# Binder mutations at a strand edge of a Chloroflexota protein

This site poses a mixed chemical problem. An exposed β-strand edge offers backbone hydrogen bonds, while the surface around it intersperses small nonpolar side chains with arginine, lysine and glutamine. A binder must cover the nonpolar patches without taking water away from polar groups for which it offers no partner. The target is a pyridoxamine 5'-phosphate oxidase N-terminal domain-containing protein from Chloroflexota, and the starting design is a 92-residue minibinder.

Target sequence: MYRIDEALQEFVESGVAVIVGTADAAGRPHVRLGWGPRVHPSRTRVSFFLEAERAPVPLGDIAATGQVAVTCSDPITYRSVQLKGRGHAVPEITAEDEAWVARHRAAFIAAVAIVGDPPHAARNRWIEGALVRVDFDVERAFNQTPGPGAGGPL

Starting binder sequence: GDDKVYVTIDFDEDDKAEVTVTIESDDEVDVKVTVEDKGDTVDVTVTIKVDGEEVTRPFEVDKALGRMTLIFNLKNLFTDNDSLADVAATPN

Predicted complex (target, then binder):
Amino acid sequence: MYRIDEALQEFVESGVAVIVGTADAAGRPHVRLGWGPRVHPSRTRVSFFLEAERAPVPLGDIAATGQVAVTCSDPITYRSVQLKGRGHAVPEITAEDEAWVARHRAAFIAAVAIVGDPPHAARNRWIEGALVRVDFDVERAFNQTPGPGAGGPL
Amino acid sequence: GDDKVYVTIDFDEDDKAEVTVTIESDDEVDVKVTVEDKGDTVDVTVTIKVDGEEVTRPFEVDKALGRMTLIFNLKNLFTDNDSLADVAATPN
Repeated sequence: MYRIDEALQEFVESGVAVIVGTADAAGRPHVRLGWGPRVHPSRTRVSFFLEAERAPVPLGDIAATGQVAVTCSDPITYRSVQLKGRGHAVPEITAEDEAWVARHRAAFIAAVAIVGDPPHAARNRWIEGALVRVDFDVERAFNQTPGPGAGGPL
Repeated sequence: GDDKVYVTIDFDEDDKAEVTVTIESDDEVDVKVTVEDKGDTVDVTVTIKVDGEEVTRPFEVDKALGRMTLIFNLKNLFTDNDSLADVAATPN
């Protein structure tokens, strides 16, 4: 079990790019854009969201293996952290969940605007349709900032 | 342990994948990347050969990401079978 400190929580909940990896029973990873990572009060559990249209494969992986890797990456500095653990889908989305995702989307768009993001990247800024929530218990955390130390434990 | 391979997949306006490979190693390293377009996703297969040893890592990647980088630590490449360890984010 990994405990997320205040500084890491601040980073995870900022306008980071969120990359969700899940693995099927054969160990093959499927990679999707994620939204709204949020650290639970225990500091050992994290919620994240997927667009429902793009969720069937990762939800199938989570049901089969539980394996989840959530990589949070600052679009300005490239600082990156990967949180790994076992997760489950949460069937009911609240209005608070939707507001949290909207907050993240706005922060992410603002961060990307600072670096002058090209128009064709606009797809990763849109949330269309319903959301699916996944909660996972954080077992490990890794530095994934490109360069020395990438892949090493936090 | 600083030897790395970086594979960046970047999707242009027509959802065409552009692949960039950066190798940070004193050793002779061969990297082959194949990309198969499946519509909303691509199948990315990275094959890395170091001193006669070879590993292949498959990924299915959603084009909605726009850009992502895979980071392979060569020190652990054939001793760590955690396929999710290689998934990294890059901005925008």

All structures and binding changes described here are computed predictions, not experimental observations. Each candidate is made from, and compared with, the template, meaning the best design so far. Mutations always refer to the binder.

## The paired strand and its surroundings

The first candidate combines F11H with A64E and is predicted to weaken binding greatly. In the template, Phe11 on the binder's first strand hydrogen-bonds through its backbone to target His120, and binder loop residue Ala64 rests against target Arg54. The new Glu64 adds a salt bridge to Arg54 and a backbone hydrogen bond to target Asn124, but His11 only grazes His120, and binder Glu13 loses contact with it. The losses around His120 may outweigh the gains, although neither mutation is tested separately.

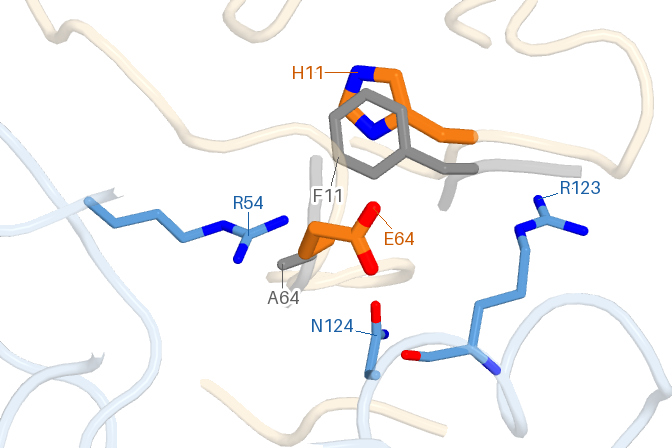
A64E and F11H, with old side chains in gray, new ones in orange, and target Arg54, Arg123 and Asn124 in blue. Each close-up shows one of several predicted models, with close polar atoms joined by dashes; only those that persist from model to model count as bonds in the text.

With D62Y and L65F, predicted affinity is much lower. Binder Asp62, on the fifth strand, pairs its backbone with target Val31 and forms salt bridges with target Arg32 and Arg54. In the following loop, Leu65 lies against target Ile19, Val31, Arg32 and Leu33. The candidate cannot be placed reliably on the target, so lost charge pairing and crowding by the aromatic rings are only plausible explanations.

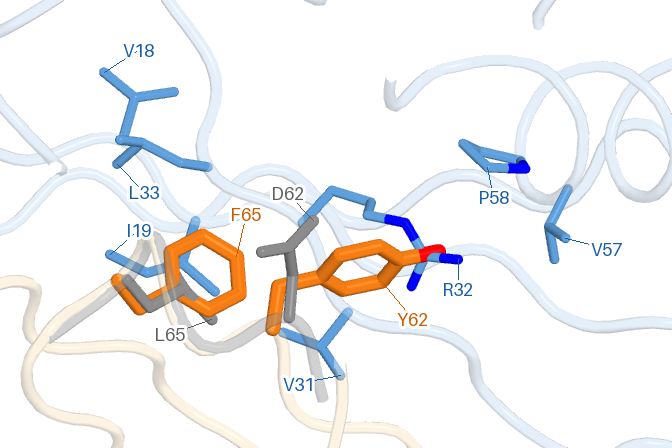
D62Y and L65F laid onto the template's pose, with target residues including Ile19, Val31, Arg32 and Leu33.

## The C-terminal tail

S83P is predicted to improve binding. Ser83, in the binder's long terminal loop, or tail, hydrogen-bonds to the backbone of target Gly27 and touches target Pro29. Proline instead rests on target Ala23 and Gly27. Binder Leu84 gains a backbone hydrogen bond to target Lys84, and binder Asp40 a salt bridge to target Arg54, while binder Glu13 and Ala64 lose contacts. The nonpolar ring may suit this small-residue surface and restrain the tail near its bound shape. This candidate becomes the template.

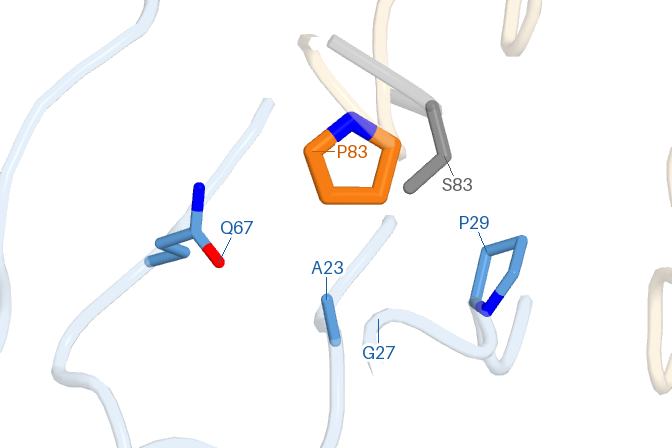
S83P beside target Ala23, Gly27, Pro29 and Gln67.

T90V, farther along the tail, is predicted to be harmless but brings no clear gain. Binder Thr90 only brushes target Ser73 and Pro146, whereas valine, with a methyl in place of the hydroxyl, meets target Tyr78. The added contact appears too peripheral to matter much, and the template keeps threonine.

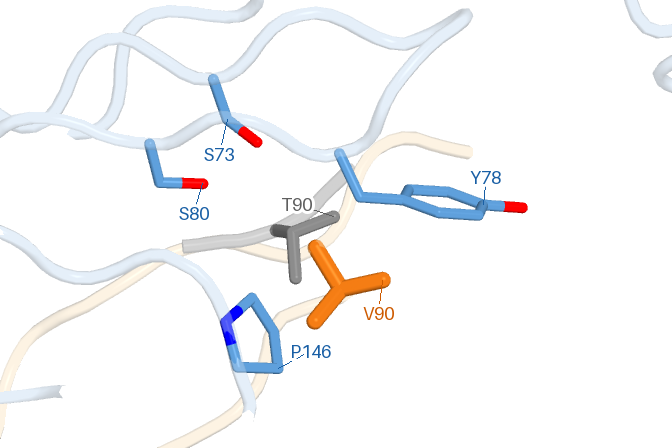
T90V with target Ser73, Tyr78, Ser80 and Pro146.

## The face of the target's sheet

The predicted effect of L65P with V87K is strongly negative. In the template, binder Leu65 and Val87 both touch target Val31, from different loops. No dependable bound arrangement emerges for the candidate. Proline may distort its loop while removing leucine's reach, and lysine may bring charge onto a nonpolar surface, but their contributions cannot be separated.

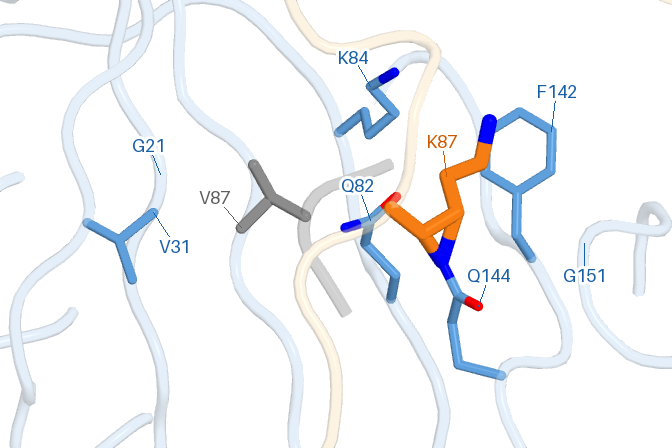
V87K with nearby target residues including Val31, Gln82, Lys84 and Gln144.

L65Q alone is predicted to impair binding severely. Binder Leu65 covers target Ile19, Val31, Arg32 and Leu33 and makes a backbone hydrogen bond to target Asn124. Glutamine retains only the Leu33 contact, and binder Val61 also comes away from Val31. A polar amide evidently substitutes poorly for a branched hydrocarbon here, perhaps because leucine both shields the patch and supports the adjoining strand.

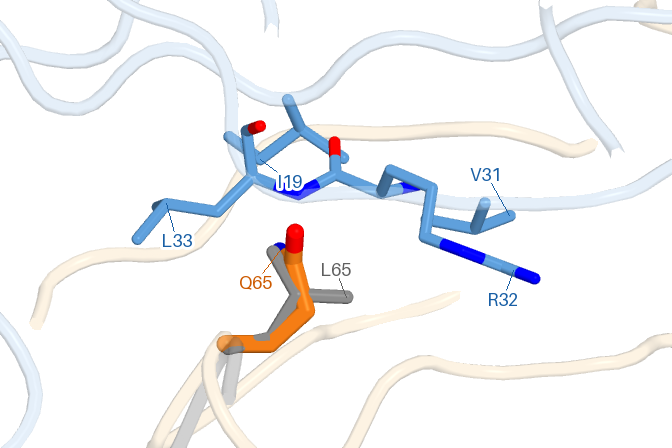
L65Q against target Ile19, Val31, Arg32 and Leu33.

Together, P58Y and L84D are predicted to be very harmful. Binder Leu84 occupies a patch formed by target Gly21, Thr22, Ala23, Pro29, Gln67, Val68 and Ala69. Of these, aspartate keeps only Ala69, although it gains a salt bridge to target Lys84. On the binder's fifth strand, Tyr58 leans on target Arg28, which proline scarcely reaches, while Asp62 loses its salt bridge to target Arg32. Lost nonpolar burial is a likely cost, though the strand mutation may also contribute.

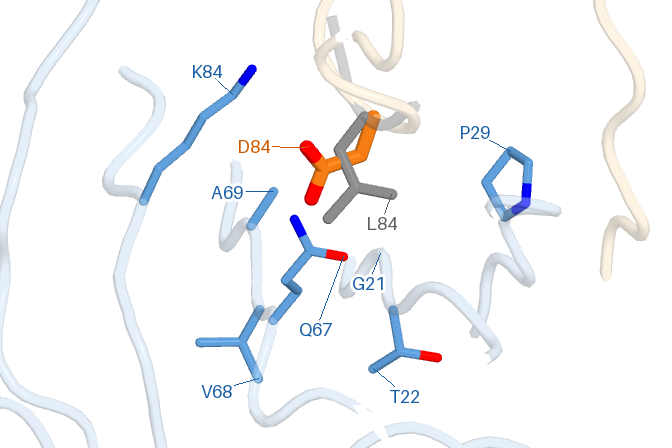
L84D among target residues including Thr22, Pro29, Ala69 and Lys84.

V87H leaves predicted affinity about the same. Histidine preserves valine's contact with target Val31 and also reaches target Gly21, while its backbone hydrogen bond moves from target Gln82 to Gln144. This tail position seems to have room for a larger, moderately polar ring, but the template retains valine.

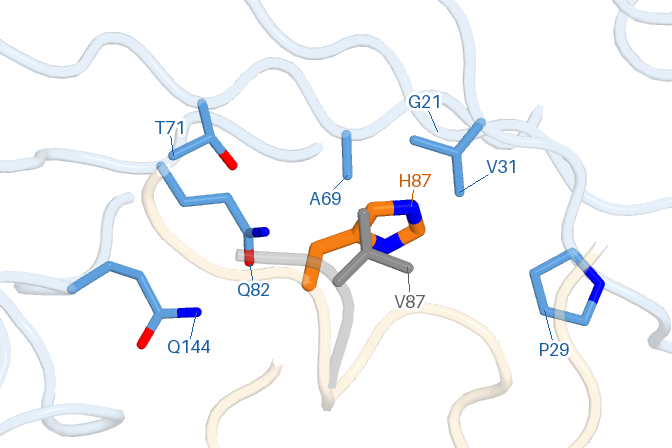
V87H with target residues including Gly21, Val31, Gln82 and Gln144.

L84P is predicted to weaken binding. Proline makes no lasting contact with the target, giving up both leucine's patch and its backbone hydrogen bond to target Lys84. Its ring folds back onto the main chain and probably cannot reach as leucine does, so a residue that suits binder position 83 need not suit its neighbour.

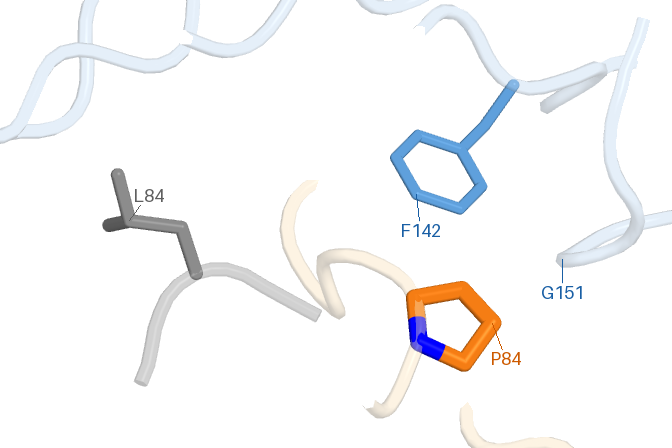
L84P, with the old binder laid onto the new pose, near target Phe142 and Gly151.

## An outlying loop

The predicted effect of D40Q is neutral. Binder Asp40 forms a salt bridge with target Arg54, whereas uncharged glutamine only skims target Glu53 and Arg54. The ion pair may be worth little because water competes for it and binder Asp62 already engages the same arginine. The mutation is not carried forward.

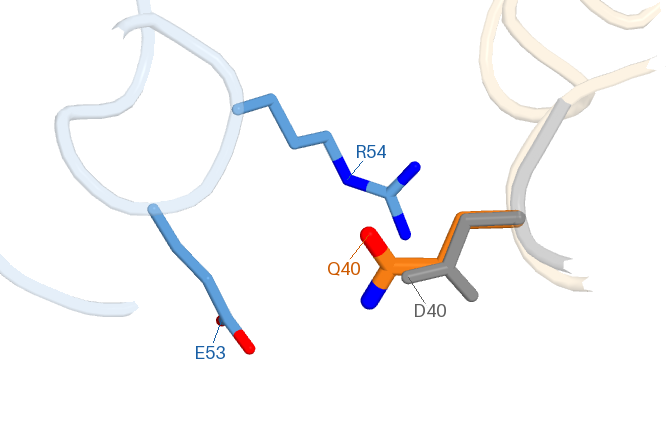
D40Q beside target Glu53 and Arg54.

## The sheet face and the target's C-terminal loop

With L84Y, predicted affinity is lower. Tyrosine stays on much of leucine's patch and also lies against target Lys84, but it loses target Gly21 and Pro29, and binder Pro83 parts from target Ala23. The longer, flat side chain probably fits less well and displaces the neighbouring tail.

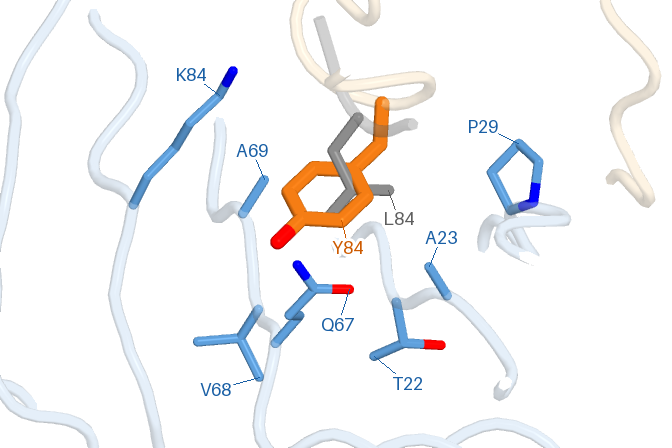
L84Y among target residues including Ala23, Pro29, Ala69 and Lys84.

Combining K4W with L65Q is predicted to weaken binding sharply. Lys4, on the binder's first strand, touches target Ala150 in the template, and binder Leu65 covers the patch around target Val31. The candidate's placement is too uncertain to assign new contacts. L65Q alone already carries a large predicted penalty, so the result shows only that tryptophan does not rescue it.

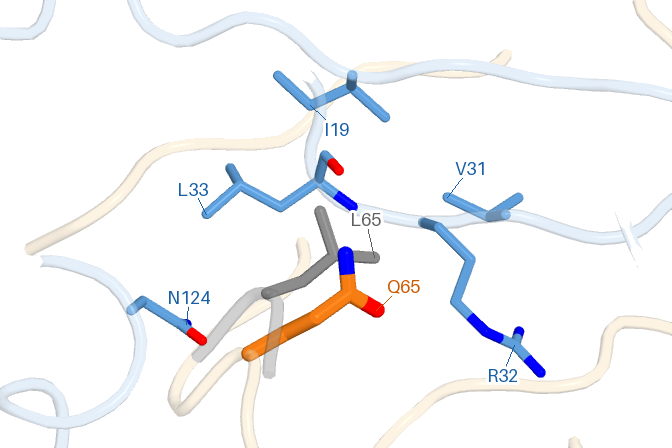
L65Q with target Ile19, Val31, Arg32, Leu33 and Asn124.

N73M, on the binder's sixth strand, has a strongly negative predicted effect. Asn73 hydrogen-bonds to the backbone of target Ala150, while methionine finds no stable partner. The binder shifts, bringing its Phe72 onto target Val31, separating its Lys4 from Ala150, and taking its Tyr6 away from target Pro146 and Gly147. The penalty may reflect this wider displacement more than the lost asparagine bond itself.

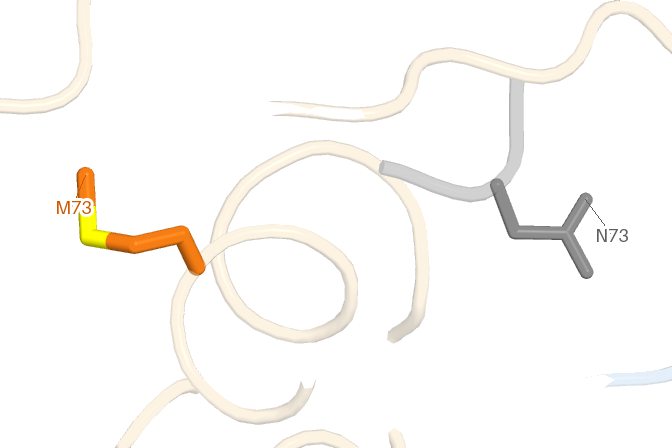
N73M, with the old binder laid onto the new pose and no target residue near enough to draw.

## The tail and the arginines beside the strand edge

A85P together with T90V is predicted to strengthen binding. Binder Ala85 hardly engages the target, whereas Pro85 sits against target Pro29 and makes a backbone hydrogen bond to target Gln82. Val90 only grazes target Tyr78. Binder Lys4 gains a hydrogen bond to the backbone of target Pro148 and binder Ile71 meets target Gln144, although the binder's Asp40 salt bridge and Asn73 hydrogen bond disappear. Since T90V alone is predicted to be neutral, added contact and rigidity from proline are a reasonable explanation, but a joint effect remains possible. Both mutations enter the template.

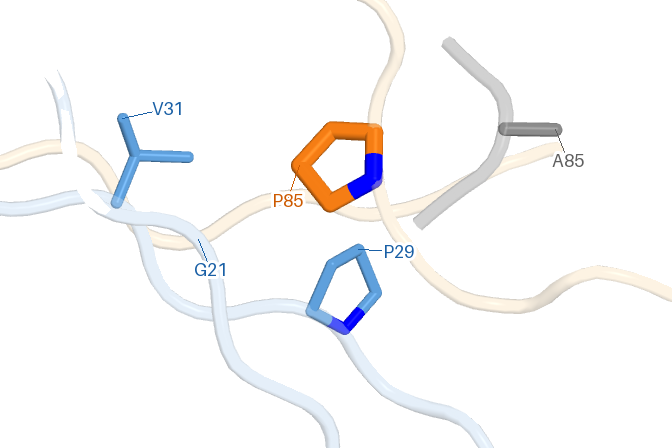
A85P, with the old binder laid onto the new pose, beside target Gly21, Pro29 and Val31.

D62R with P83N is predicted to impair binding greatly. The template's Asp62 pairs with target Arg32 and Arg54, and its Pro83 rests on target Ala23 and Gly27. The candidate has no trustworthy bound structure. Arginine would be expected to repel the target's positive charges, and asparagine could loosen the tail, so either or both may be responsible.

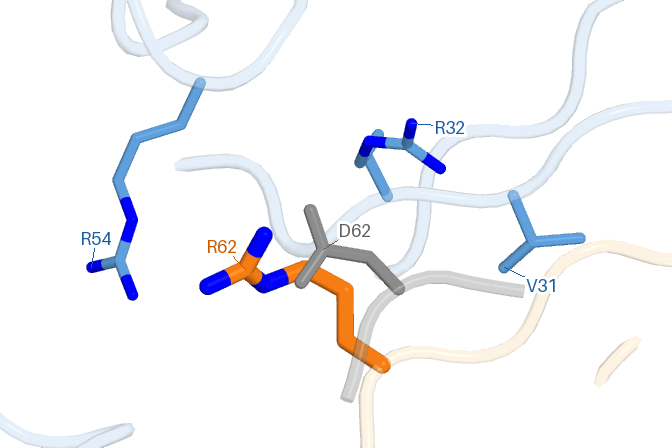
D62R with target Val31, Arg32 and Arg54.

The pair L84M and P85I is predicted to be harmful. Methionine keeps target Thr22 and Ala69 but exchanges Gln67, Val68 and Lys84 for Gly21 and Pro29. Isoleucine meets target Phe142 in place of Pro29, and binder Pro83 lifts off target Ala23 and Gly27. Both replacements are nonpolar, which suggests that shape and backbone restraint matter here beyond hydrophobicity.

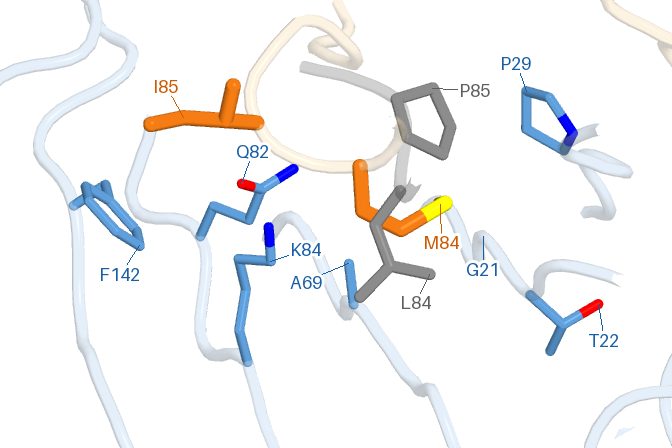
L84M and P85I with target residues including Gly21, Pro29, Ala69 and Phe142.

D62E is predicted to leave binding essentially unchanged. Glutamate preserves the backbone pairing with target Val31 and the salt bridge to target Arg54. It still touches target Arg32, though without a salt bridge, and adds a hydrogen bond to the backbone of target Leu33. Either acid appears to serve, and the template keeps aspartate.

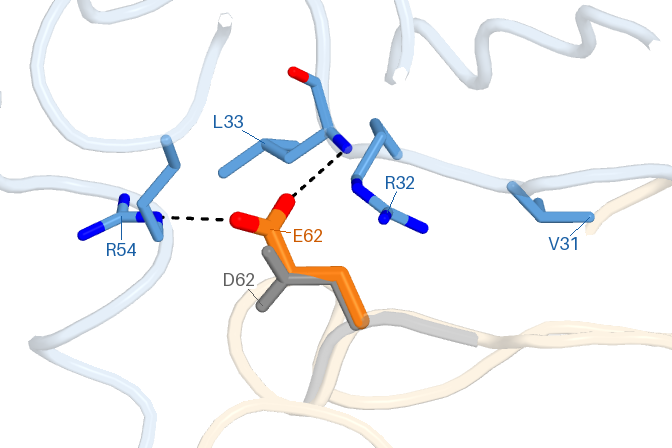
D62E beside target Val31, Arg32, Leu33 and Arg54.

With V87R and V90L, predicted affinity is far lower. In this template, binder Val87 lies on target Ile19 and Thr71, with a backbone hydrogen bond to the latter. Arginine makes only glancing contact, while Leu90 meets target Pro146 instead of lying near Tyr78. Binder Asp2 and Ile71 also lose their contacts with target Pro148 and Gln144, respectively. A long cation may be hard to accommodate against the sheet, though V90L could share the responsibility.

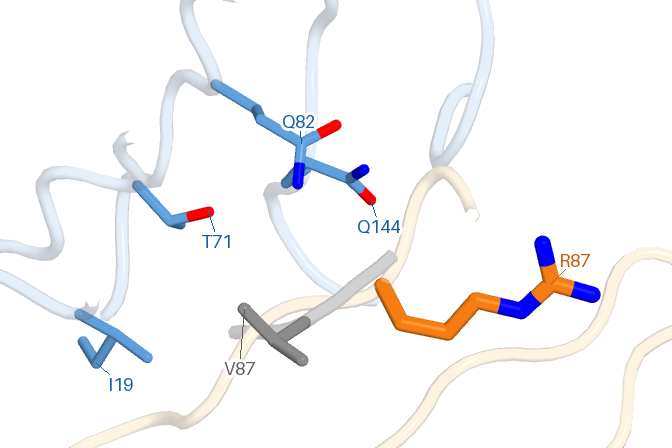
V87R with target Ile19, Thr71, Gln82 and Gln144.

## The interface as a whole

The best design carries S83P, A85P and T90V. Its predicted affinity is much higher than that of the starting binder, and its interface is modelled with confidence.

Final binder sequence: GDDKVYVTIDFDEDDKAEVTVTIESDDEVDVKVTVEDKGDTVDVTVTIKVDGEEVTRPFEVDKALGRMTLIFNLKNLFTDNDPLPDVAAVPN

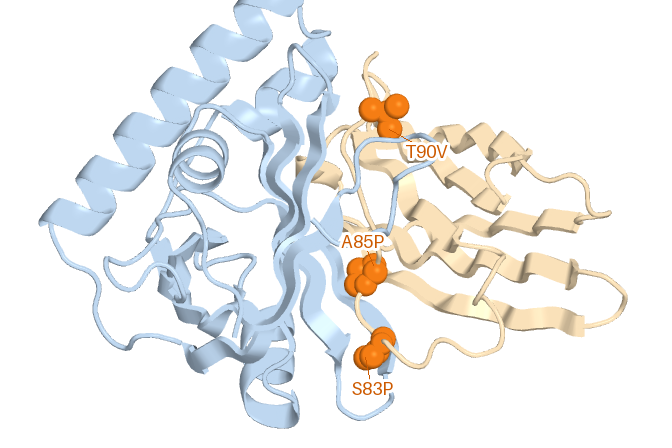
The final complex, with the target in pale blue, the binder in pale orange, and side chains that differ from the start as orange spheres.

The predictions favor a binder that pairs the backbone of its positions 60 and 62 with target Pro29 and Val31, and places an acid at 62 beside target Arg32 and Arg54. They favor leucine at binder position 65, over target Ile19, Val31 and Leu33, and another at position 84, against target Thr22 and Ala69, flanked by prolines at 83 and 85. Binder position 87 accepts valine or histidine, and positions 40 and 90 tolerate the modest single mutations tried. The favored pose also keeps binder Lys4 and Tyr6 against the target's C-terminal loop, with asparagine retained at binder position 73.

The predictions disfavor glutamine at binder position 65, proline or tyrosine at 84, and methionine at 73. Evidence from paired mutations is less specific, but it cautions against an aromatic or positive residue at 62, phenylalanine or proline at 65, an acid at 84, and a long cation at 87. Overall, they favor well-fitted nonpolar side chains and a restrained tail over additional salt bridges.